# Side-chain substitutions in a minibinder against a molybdopterin-dependent oxidoreductase

The target was a molybdopterin-dependent oxidoreductase, possibly a single domain of it. The site lay around a helical segment with exposed nonpolar side chains, approached by the β-strands of an 84-residue minibinder. All structures and binding outcomes here were computed predictions, unsupported by any affinity measurement.

Target sequence: MTPNNERVEQSVVVEGATPVTIPSSLAAAGEVSSVQVRSRRIGFECASGDWIEDDWTGVPLADLVDAASMPETTTHVRVESADGYCACIPMVDLMGSLVALDAVERPASDFPRFVSSSVGGPRALKHVVAVEPLALDAGENREDYEELWFEED

Starting binder: MSLFRRIRRRVADAEIGDEVELEGATLTYNRVAGTVRFFTVRYGDRTFSMALADKAAAIRNDETDRVFRIDADTPLEFDDLVDR

In silico complex, binder last:
Amino acid sequence: MTPNNERVEQSVVVEGATPVTIPSSLAAAGEVSSVQVRSRRIGFECASGDWIEDDWTGVPLADLVDAASMPETTTHVRVESADGYCACIPMVDLMGSLVALDAVERPASDFPRFVSSSVGGPRALKHVVAVEPLALDAGENREDYEELWFEED
Amino acid sequence: MSLFRRIRRRVADAEIGDEVELEGATLTYNRVAGTVRFFTVRYGDRTFSMALADKAAAIRNDETDRVFRIDADTPLEFDDLVDR
């Protein structure tokens, strides 16, 4: 019996002019107006260097930008984890990104999880609690807006 | 030259609202967010959404939600975007 495989009932708050809350269950998430639940085959390199590939089910992150009416000046989003980590993701990489609520071969306790075909390593955060817009100047370093754990299993 | 570089060259002087053609595709420049420009791409009876950044682009099939990420080293062509 694996006691840590229980799903965390954690909503994801998507900040913007009209904030959106994504519930932790797929059924409830499918009822949120202006977004759709999708399944995507996504592979990425973990922080460990291992390749993870699965069929992930969740809400496309690009749809959340529109649903929350994020400012037109937004250049990045910051994805924040209940674990105290955060990742700063360029807008171009949102097109391949999900706030995943389920996957075929992943423990339920991972979710909500940020996964992306364009972003990997320590930035594929588990236990996401928030997504917020950022407006970085051209000379700013995205890494100054992050807190990452490089050897997370 | 990669598709990414050909797109960047073709739209280098484009302004929002412009519609340009490249290799059978029609690219409409819709908006900008920071340094990322957003286009609608029509090719092969399909409509795609493209986010074009300095070093990469992401192209989403609006019907299937499939996403292609391309950069200067990616050997993808417009025909490769049309899945059946």

Initially, binder residues Val36, Ser49, Ala51, Ala53, Ala58 and Arg60 covered the target's Met91, Val92 and Met95. Binder Asp65 and Arg69 formed salt bridges with target Arg40 and Asp93, respectively. Each step altered the template, meaning the best binder so far, and was judged against it.

## 1. Ala58Lys

Binder Ala58, on strand 5, rested against target Val92. The Ala58Lys variant was predicted to be the weaker binder and was discarded. No reliable complex emerged, perhaps because a long, charged side chain suited this nonpolar contact poorly.

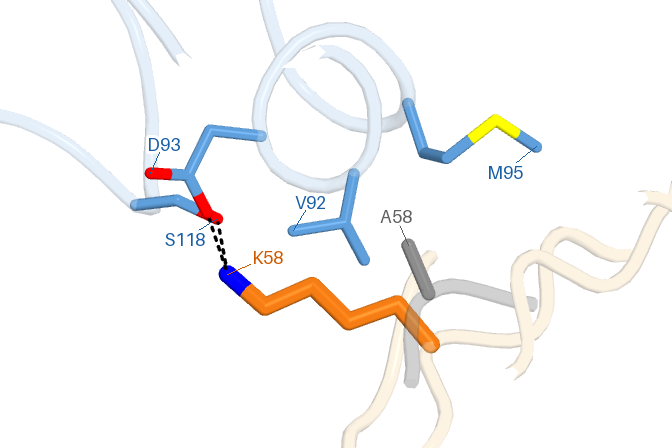
Ala58Lys near target Val92, Asp93 and Met95, with the old side chain gray, the new one orange and target residues blue. Throughout, dashed lines are the polar contacts of just the one model drawn; the discussion ignores those that don't recur across predictions.

## 2. Ala33Asp/Phe38Tyr/Arg69Tyr

Binder Ala33 and Phe38 had no stable contacts, while Arg69 paired with target Asp93. The expectation from modelling was that these substitutions weakened binding, so the template stood. The variant could not be placed with confidence. Losing the charge pair was a plausible cause, though inseparable from the other changes.

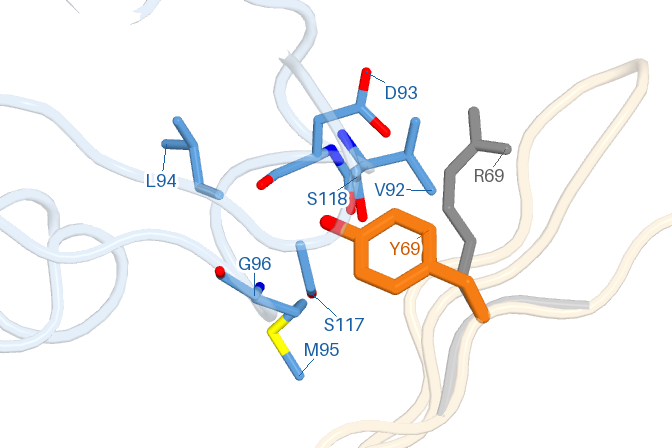
Arg69Tyr near target Asp93 and Ser118, with the variant laid onto the earlier pose.

## 3. Val67Glu

Binder Val67, on strand 6, grazed target Gly96. Following Val67Glu, the binder was predicted to bind more weakly, and valine stayed. No dependable pose was found; a carboxylate may have been costly to desolvate there.

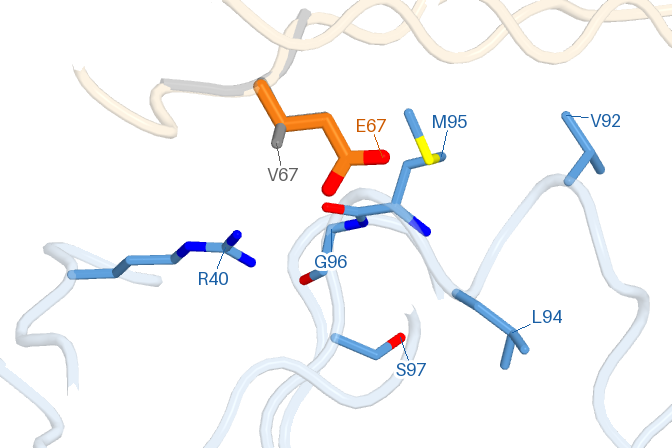
Val67Glu near target Met95 and Gly96, with the variant laid onto the earlier pose.

## 4. Arg60Ile

Binder Arg60, on strand 5, lay against target Met95. The computed effect of Arg60Ile on binding was neutral, and arginine was retained. Isoleucine only brushed target Arg40 and Met95, suggesting that the long arginine side chain was not essential.

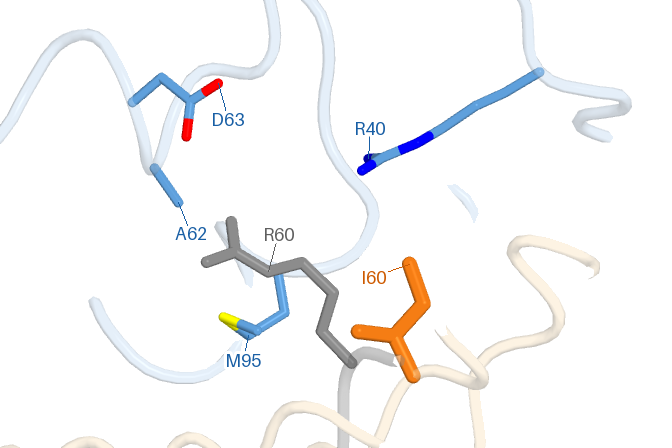
Arg60Ile near target Arg40 and Met95.

## 5. Ala33Leu/Leu52Ile

Neither Ala33, on binder strand 2, nor Leu52, on strand 4, engaged the target consistently. The variant was predicted to be much the stronger binder and became the template. Leu33 reached target Glu72, whereas Ile52 made no lasting contact. Added packing at position 33 was the likelier explanation, although the substitutions were not separated.

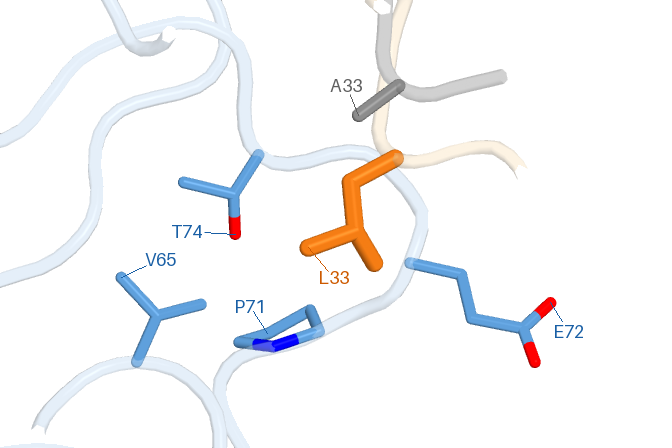
Ala33Leu near target Val65, Pro71 and Glu72.

## 6. Leu33Phe/Arg60Val

Binder Leu33 contacted target Glu72, while Arg60 touched target Met95 and sat near the like-charged Arg40. Modelling suggested that this pair left binding about unchanged, and it was not adopted. Phe33 spread across target Val65, Pro71, Glu72 and Met91, and Val60 still met Met95. The broader contact brought no net benefit, possibly because binder Val67 lost its packing against Met95.

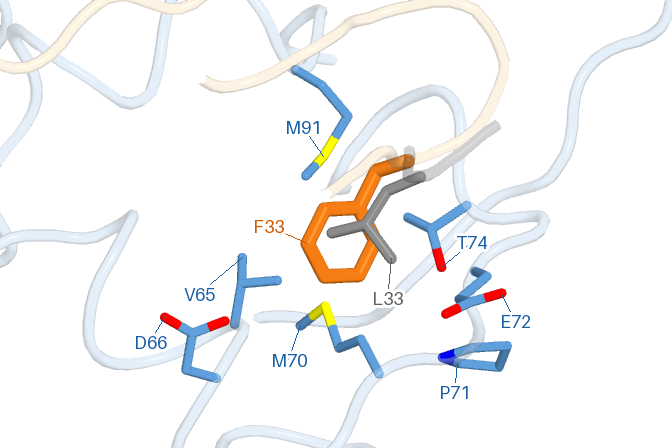
Leu33Phe near target Val65, Pro71, Glu72 and Met91.

## 7. Leu33Val/Arg60Tyr

Binder Leu33 again began against target Glu72, and Arg60 against Met95. Following these substitutions, predicted binding was far weaker, and the template was kept. Val33 met target Val65 and Met91, while Tyr60 lay against Met95 and hydrogen-bonded to Arg40. Binder Asp65 exchanged its salt bridge with Arg40 for a hydrogen bond to the target's Arg41 backbone, and binder Ala53 and Val67 lost packing. These losses may have outweighed the gains.

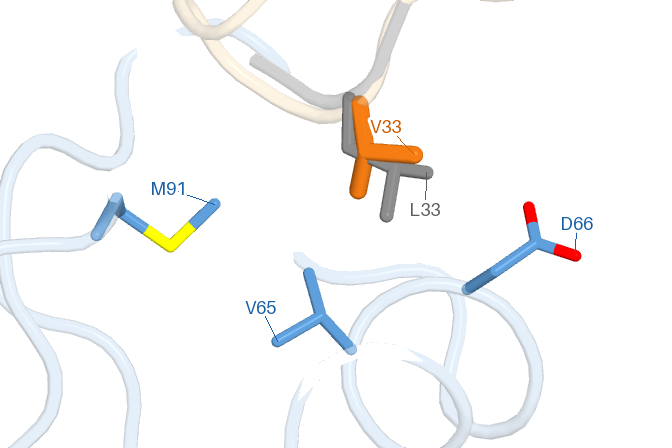
Leu33Val near target Val65, Asp66 and Met91, with the old binder laid onto the new pose.

## 8. Arg31Lys/Arg60Trp/Arg69Ala

Binder Arg31 paired with target Asp66, Arg60 touched Met95, and Arg69 paired with Asp93 while contacting Ser118. The predicted effect on binding was strongly negative, and the arginines stayed. No credible pose remained. Crowding by tryptophan or loss of the Asp93 salt bridge could have been responsible.

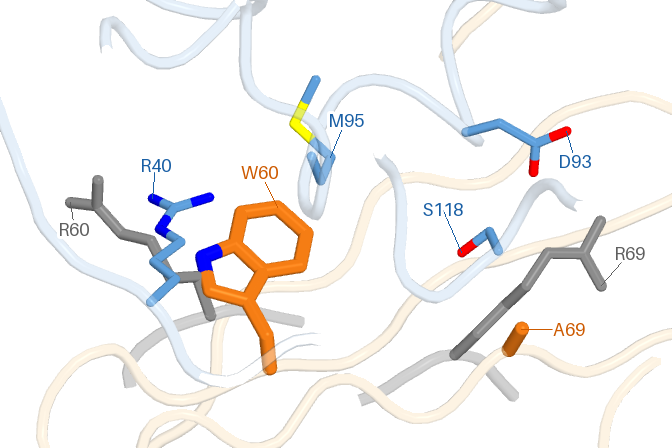
Arg60Trp and Arg69Ala near target Arg40, Asp93, Met95 and Ser118.

## 9. Thr35Val

Thr35, in the binder loop between strands 2 and 3, lightly touched target Thr75. The Thr35Val variant was computed to be the stronger binder by a wide margin and became the template. Val35 packed along target Thr73, Thr74 and Thr75, forming a backbone-to-backbone hydrogen bond with Thr74 as binder Gly34 lost its own with Glu72. Binder Leu33 now met target Ala62 and Asp66, and binder Arg31 gained a salt bridge with Asp63. Exchanging a hydroxyl for a methyl, at nearly constant size, probably let the loop settle more closely.

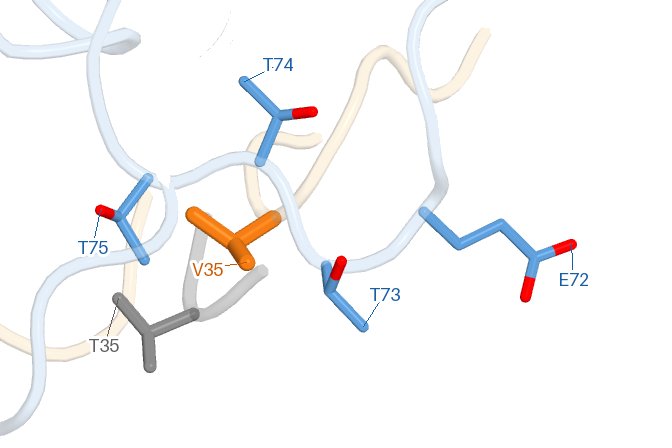
Thr35Val near target Thr73, Thr74 and Thr75.

## 10. Val35Phe

Binder Val35 lay along target Thr73 to Thr75 and bonded to the Thr74 backbone. The model indicated that Val35Phe weakened binding, so valine remained. The pose shifted, leaving Phe35 against Thr75 alone. Binder Gly34 took over the backbone bonding, and Leu33 returned to target Glu72. The ring was probably too bulky for the previous fit.

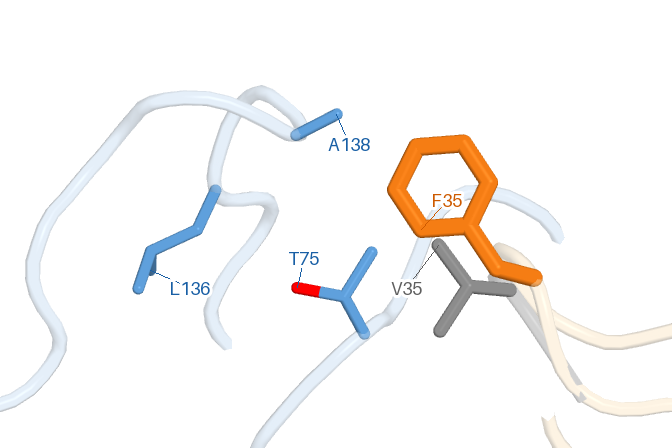
Val35Phe near target Thr75, Leu136 and Ala138, with the old binder laid onto the new pose.

## 11. Leu33Phe/Phe38His

Binder Leu33 rested on target Ala62 and Asp66, and Phe38, on strand 3, on Ala62 and Met95. With both replaced, the binder was expected to bind more weakly, and the template stood. Phe33 reached target Val65, Met70 to Glu72 and Met91, but His38 had no stable contact and binder Val35 lost its bond to target Thr74. Since Phe33 had been tolerated earlier, the more polar histidine was suspect, although the template had since changed.

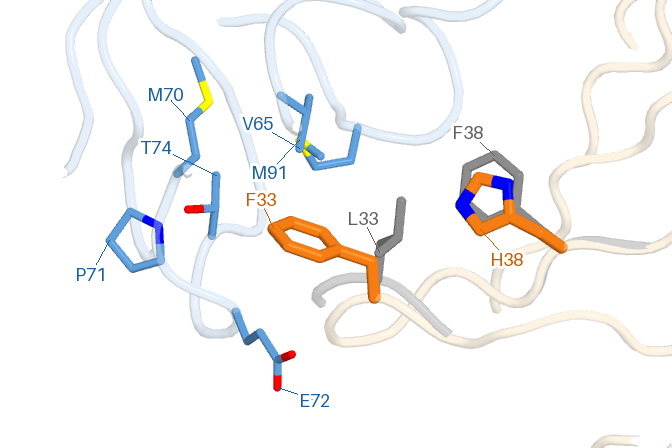
Leu33Phe/Phe38His near target Val65, Pro71, Glu72 and Met91, with the old binder laid onto the new pose.

## 12. Tyr29Phe/Val36Ala/Ala58Val

Binder Tyr29 made no consistent contact, Val36 touched target Met91 and Val92, and Ala58 touched Val92 and Met95. The predicted effect on binding was positive, and all three substitutions were carried forward. Phe29 remained unengaged, Ala36 kept only Met91, and Val58 added target Asp93. Shifting bulk from position 36 to 58 may have improved the fit around Val92, but no substitution was isolated.

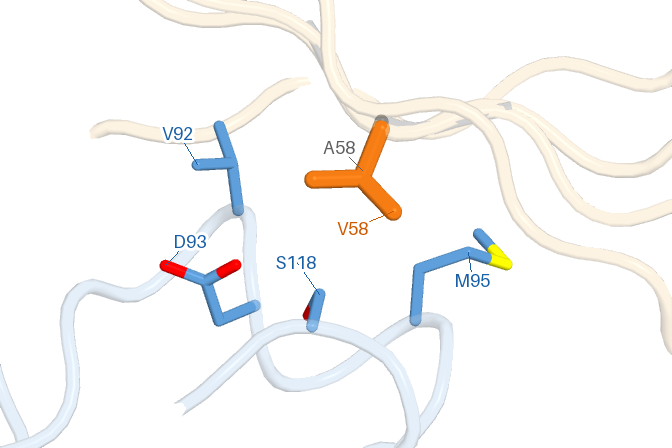
Ala58Val near target Val92, Asp93 and Met95.

## 13. Ile52Ala/Arg69Lys

Binder Ile52 skimmed target Val92, and Arg69 paired with Asp93. The variant was modelled as neither stronger nor weaker, and was not adopted. Ala52 still skimmed Val92, and Lys69 preserved the salt bridge. Position 52 thus seemed to contribute little, while either positive side chain appeared adequate at 69.

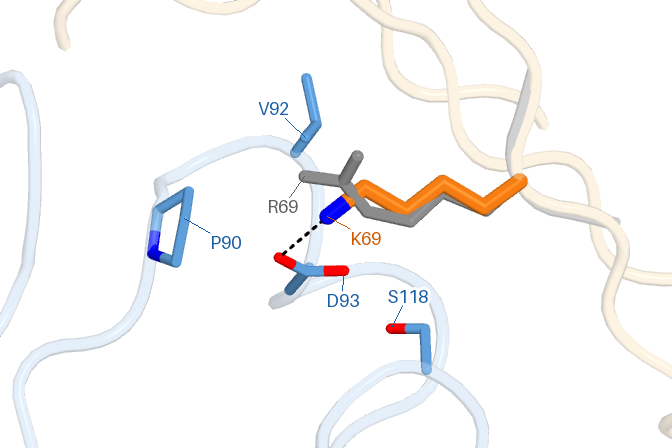
Arg69Lys near target Val92, Asp93 and Ser118.

## 14. Leu33Ile/Phe38Leu/Asp65Leu

Binder Leu33 contacted target Ala62 and Asp66, and Phe38 contacted Ala62 and Met95. Binder Asp65 lay against target Arg40 and Arg41, hydrogen-bonding to the latter's backbone. The prediction was that these substitutions greatly weakened binding, and they were dropped. No trustworthy pose resulted. Leucine at 65 could not supply a side-chain hydrogen bond, but altered packing at 33 or 38 might equally have mattered.

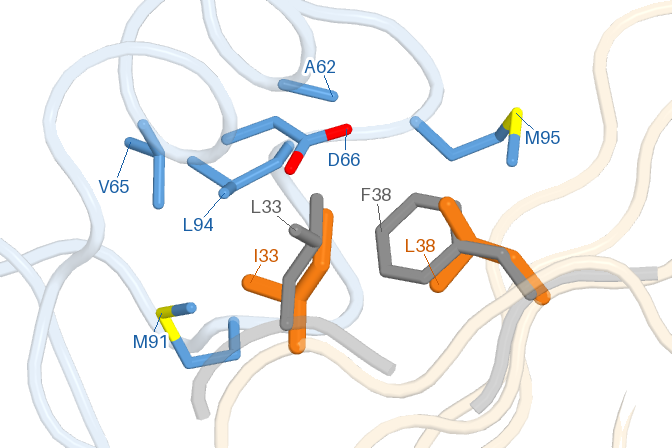
Leu33Ile and Phe38Leu near target Ala62, Asp66 and Met95, with the variant laid onto the earlier pose.

## 15. Gly34Trp/Ala51Met/Val58Met

Binder Gly34 grazed target Pro71, Glu72, Thr74 and Met91. Binder Ala51 and Val58 both covered target Val92 and Met95, with Val58 also touching Asp93. Following these substitutions, computed binding was much weaker, and the template was retained. The complex could not be modelled confidently. Each change enlarged a residue already near the target, making crowding a likely cause.

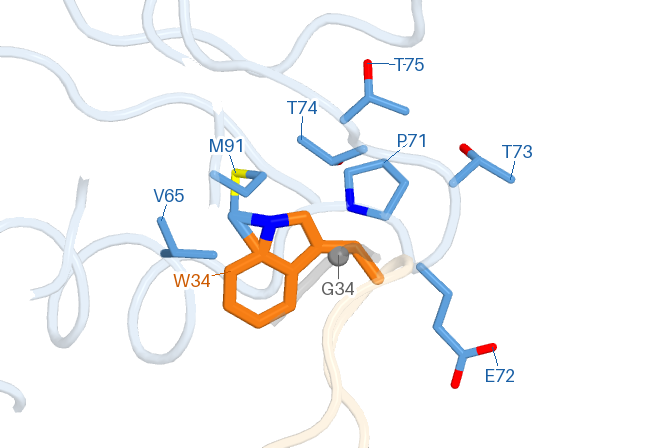
Gly34Trp near target Pro71, Glu72, Thr74 and Met91.

## 16. Arg31His

Binder Arg31, on strand 2, formed salt bridges with target Asp63 and Asp66. The predicted effect of Arg31His on binding was neutral, and arginine stayed. His31 had no lasting contact, and binder Phe38 lost its packing on target Ala62. The salt bridges apparently added little, perhaps because water competed for these charges.

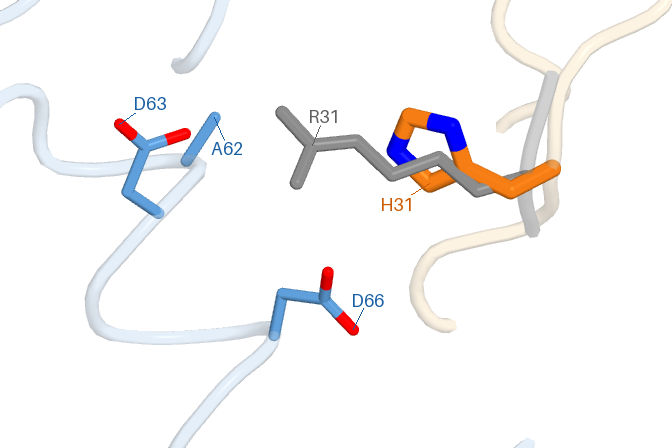
Arg31His near target Ala62, Asp63 and Asp66.

## 17. Leu33Ala/Arg60Thr

Binder Leu33 sat against target Ala62 and Asp66, and Arg60 against Arg40 and Met95. The variant was predicted to be the weaker binder and was set aside. Ala33 merely brushed target Val65 and Met91, Thr60 brushed Met95, and binder Val58 lost contact with target Asp93 and Met95. Since shorter residues had been tolerated at 60, losing leucine was the likelier cause.

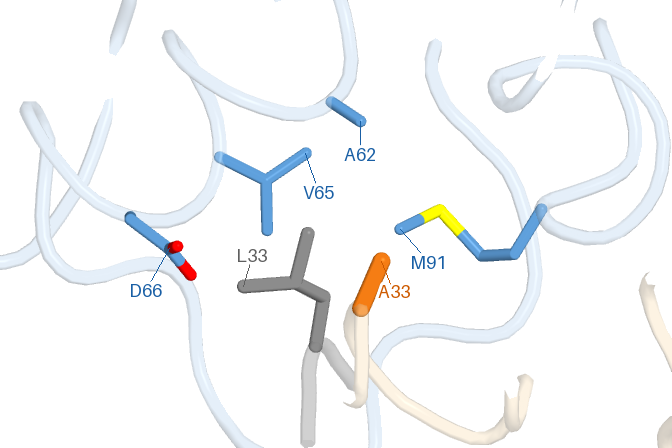
Leu33Ala near target Ala62, Val65, Asp66 and Met91.

## 18. Met50Arg/Ala56Trp

Binder Met50, on strand 4, lightly touched target Met95, and Ala56, on strand 5, lightly touched Val92. Modelling indicated that the pair weakened binding greatly, so the template stood. Neither new residue engaged the target, yet the pose shifted and binder Leu33, Phe38 and Ser49 lost contacts. The contacts did not explain why.

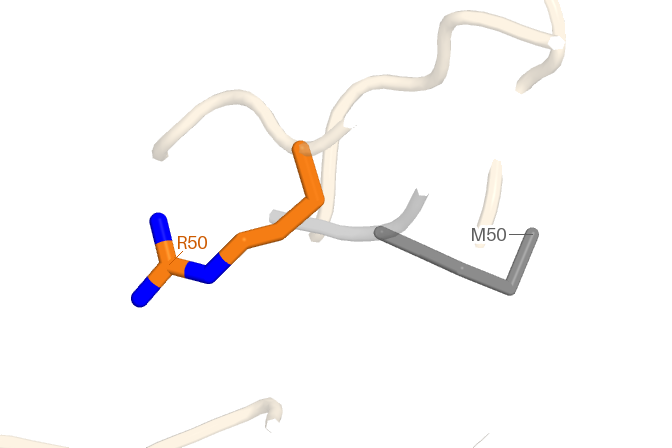
Met50Arg, with the old binder laid onto the new pose and no target residue close enough to be drawn.

## The resulting design and the target's preferences

The best design came from step 12 and carried Tyr29Phe/Ala33Leu/Thr35Val/Val36Ala/Leu52Ile/Ala58Val. It was predicted to bind far better than the starting binder, through a confidently modelled interface.

Final binder: MSLFRRIRRRVADAEIGDEVELEGATLTFNRVLGVARFFTVRYGDRTFSMAIADKAAVIRNDETDRVFRIDADTPLEFDDLVDR

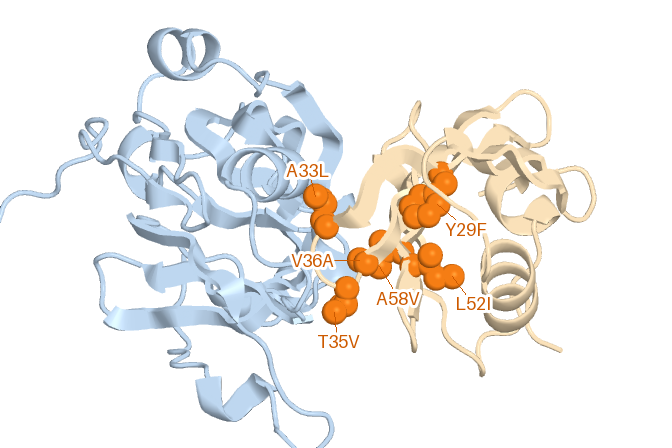
The final complex, with the target pale blue, the binder pale orange and side chains differing from the start as orange spheres.

The predictions favored compact side chains over target Met91, Val92 and Met95, supplied by binder Ala36, Ser49, Ala51 and Val58, with Phe38 spanning target Ala62 and Met95. They also favored leucine at binder position 33 and, most clearly, valine at 35 against target Thr74 and Thr75. Around this core, they were consistent with arginine or lysine at binder position 69 facing target Asp93, and aspartate at 65 beside target Arg40 and Arg41. Binder position 31 tolerated histidine, 52 alanine, and 60 isoleucine or valine.

The predictions argued against lysine at binder position 58, glutamate at 67 and phenylalanine at 35. Less certainly, because the substitutions came in groups, they disfavored aromatics at 60, replacing Phe38, and bulkier residues at 34, 51 or 56. Overall, they favored a close fit over larger side chains or more numerous contacts.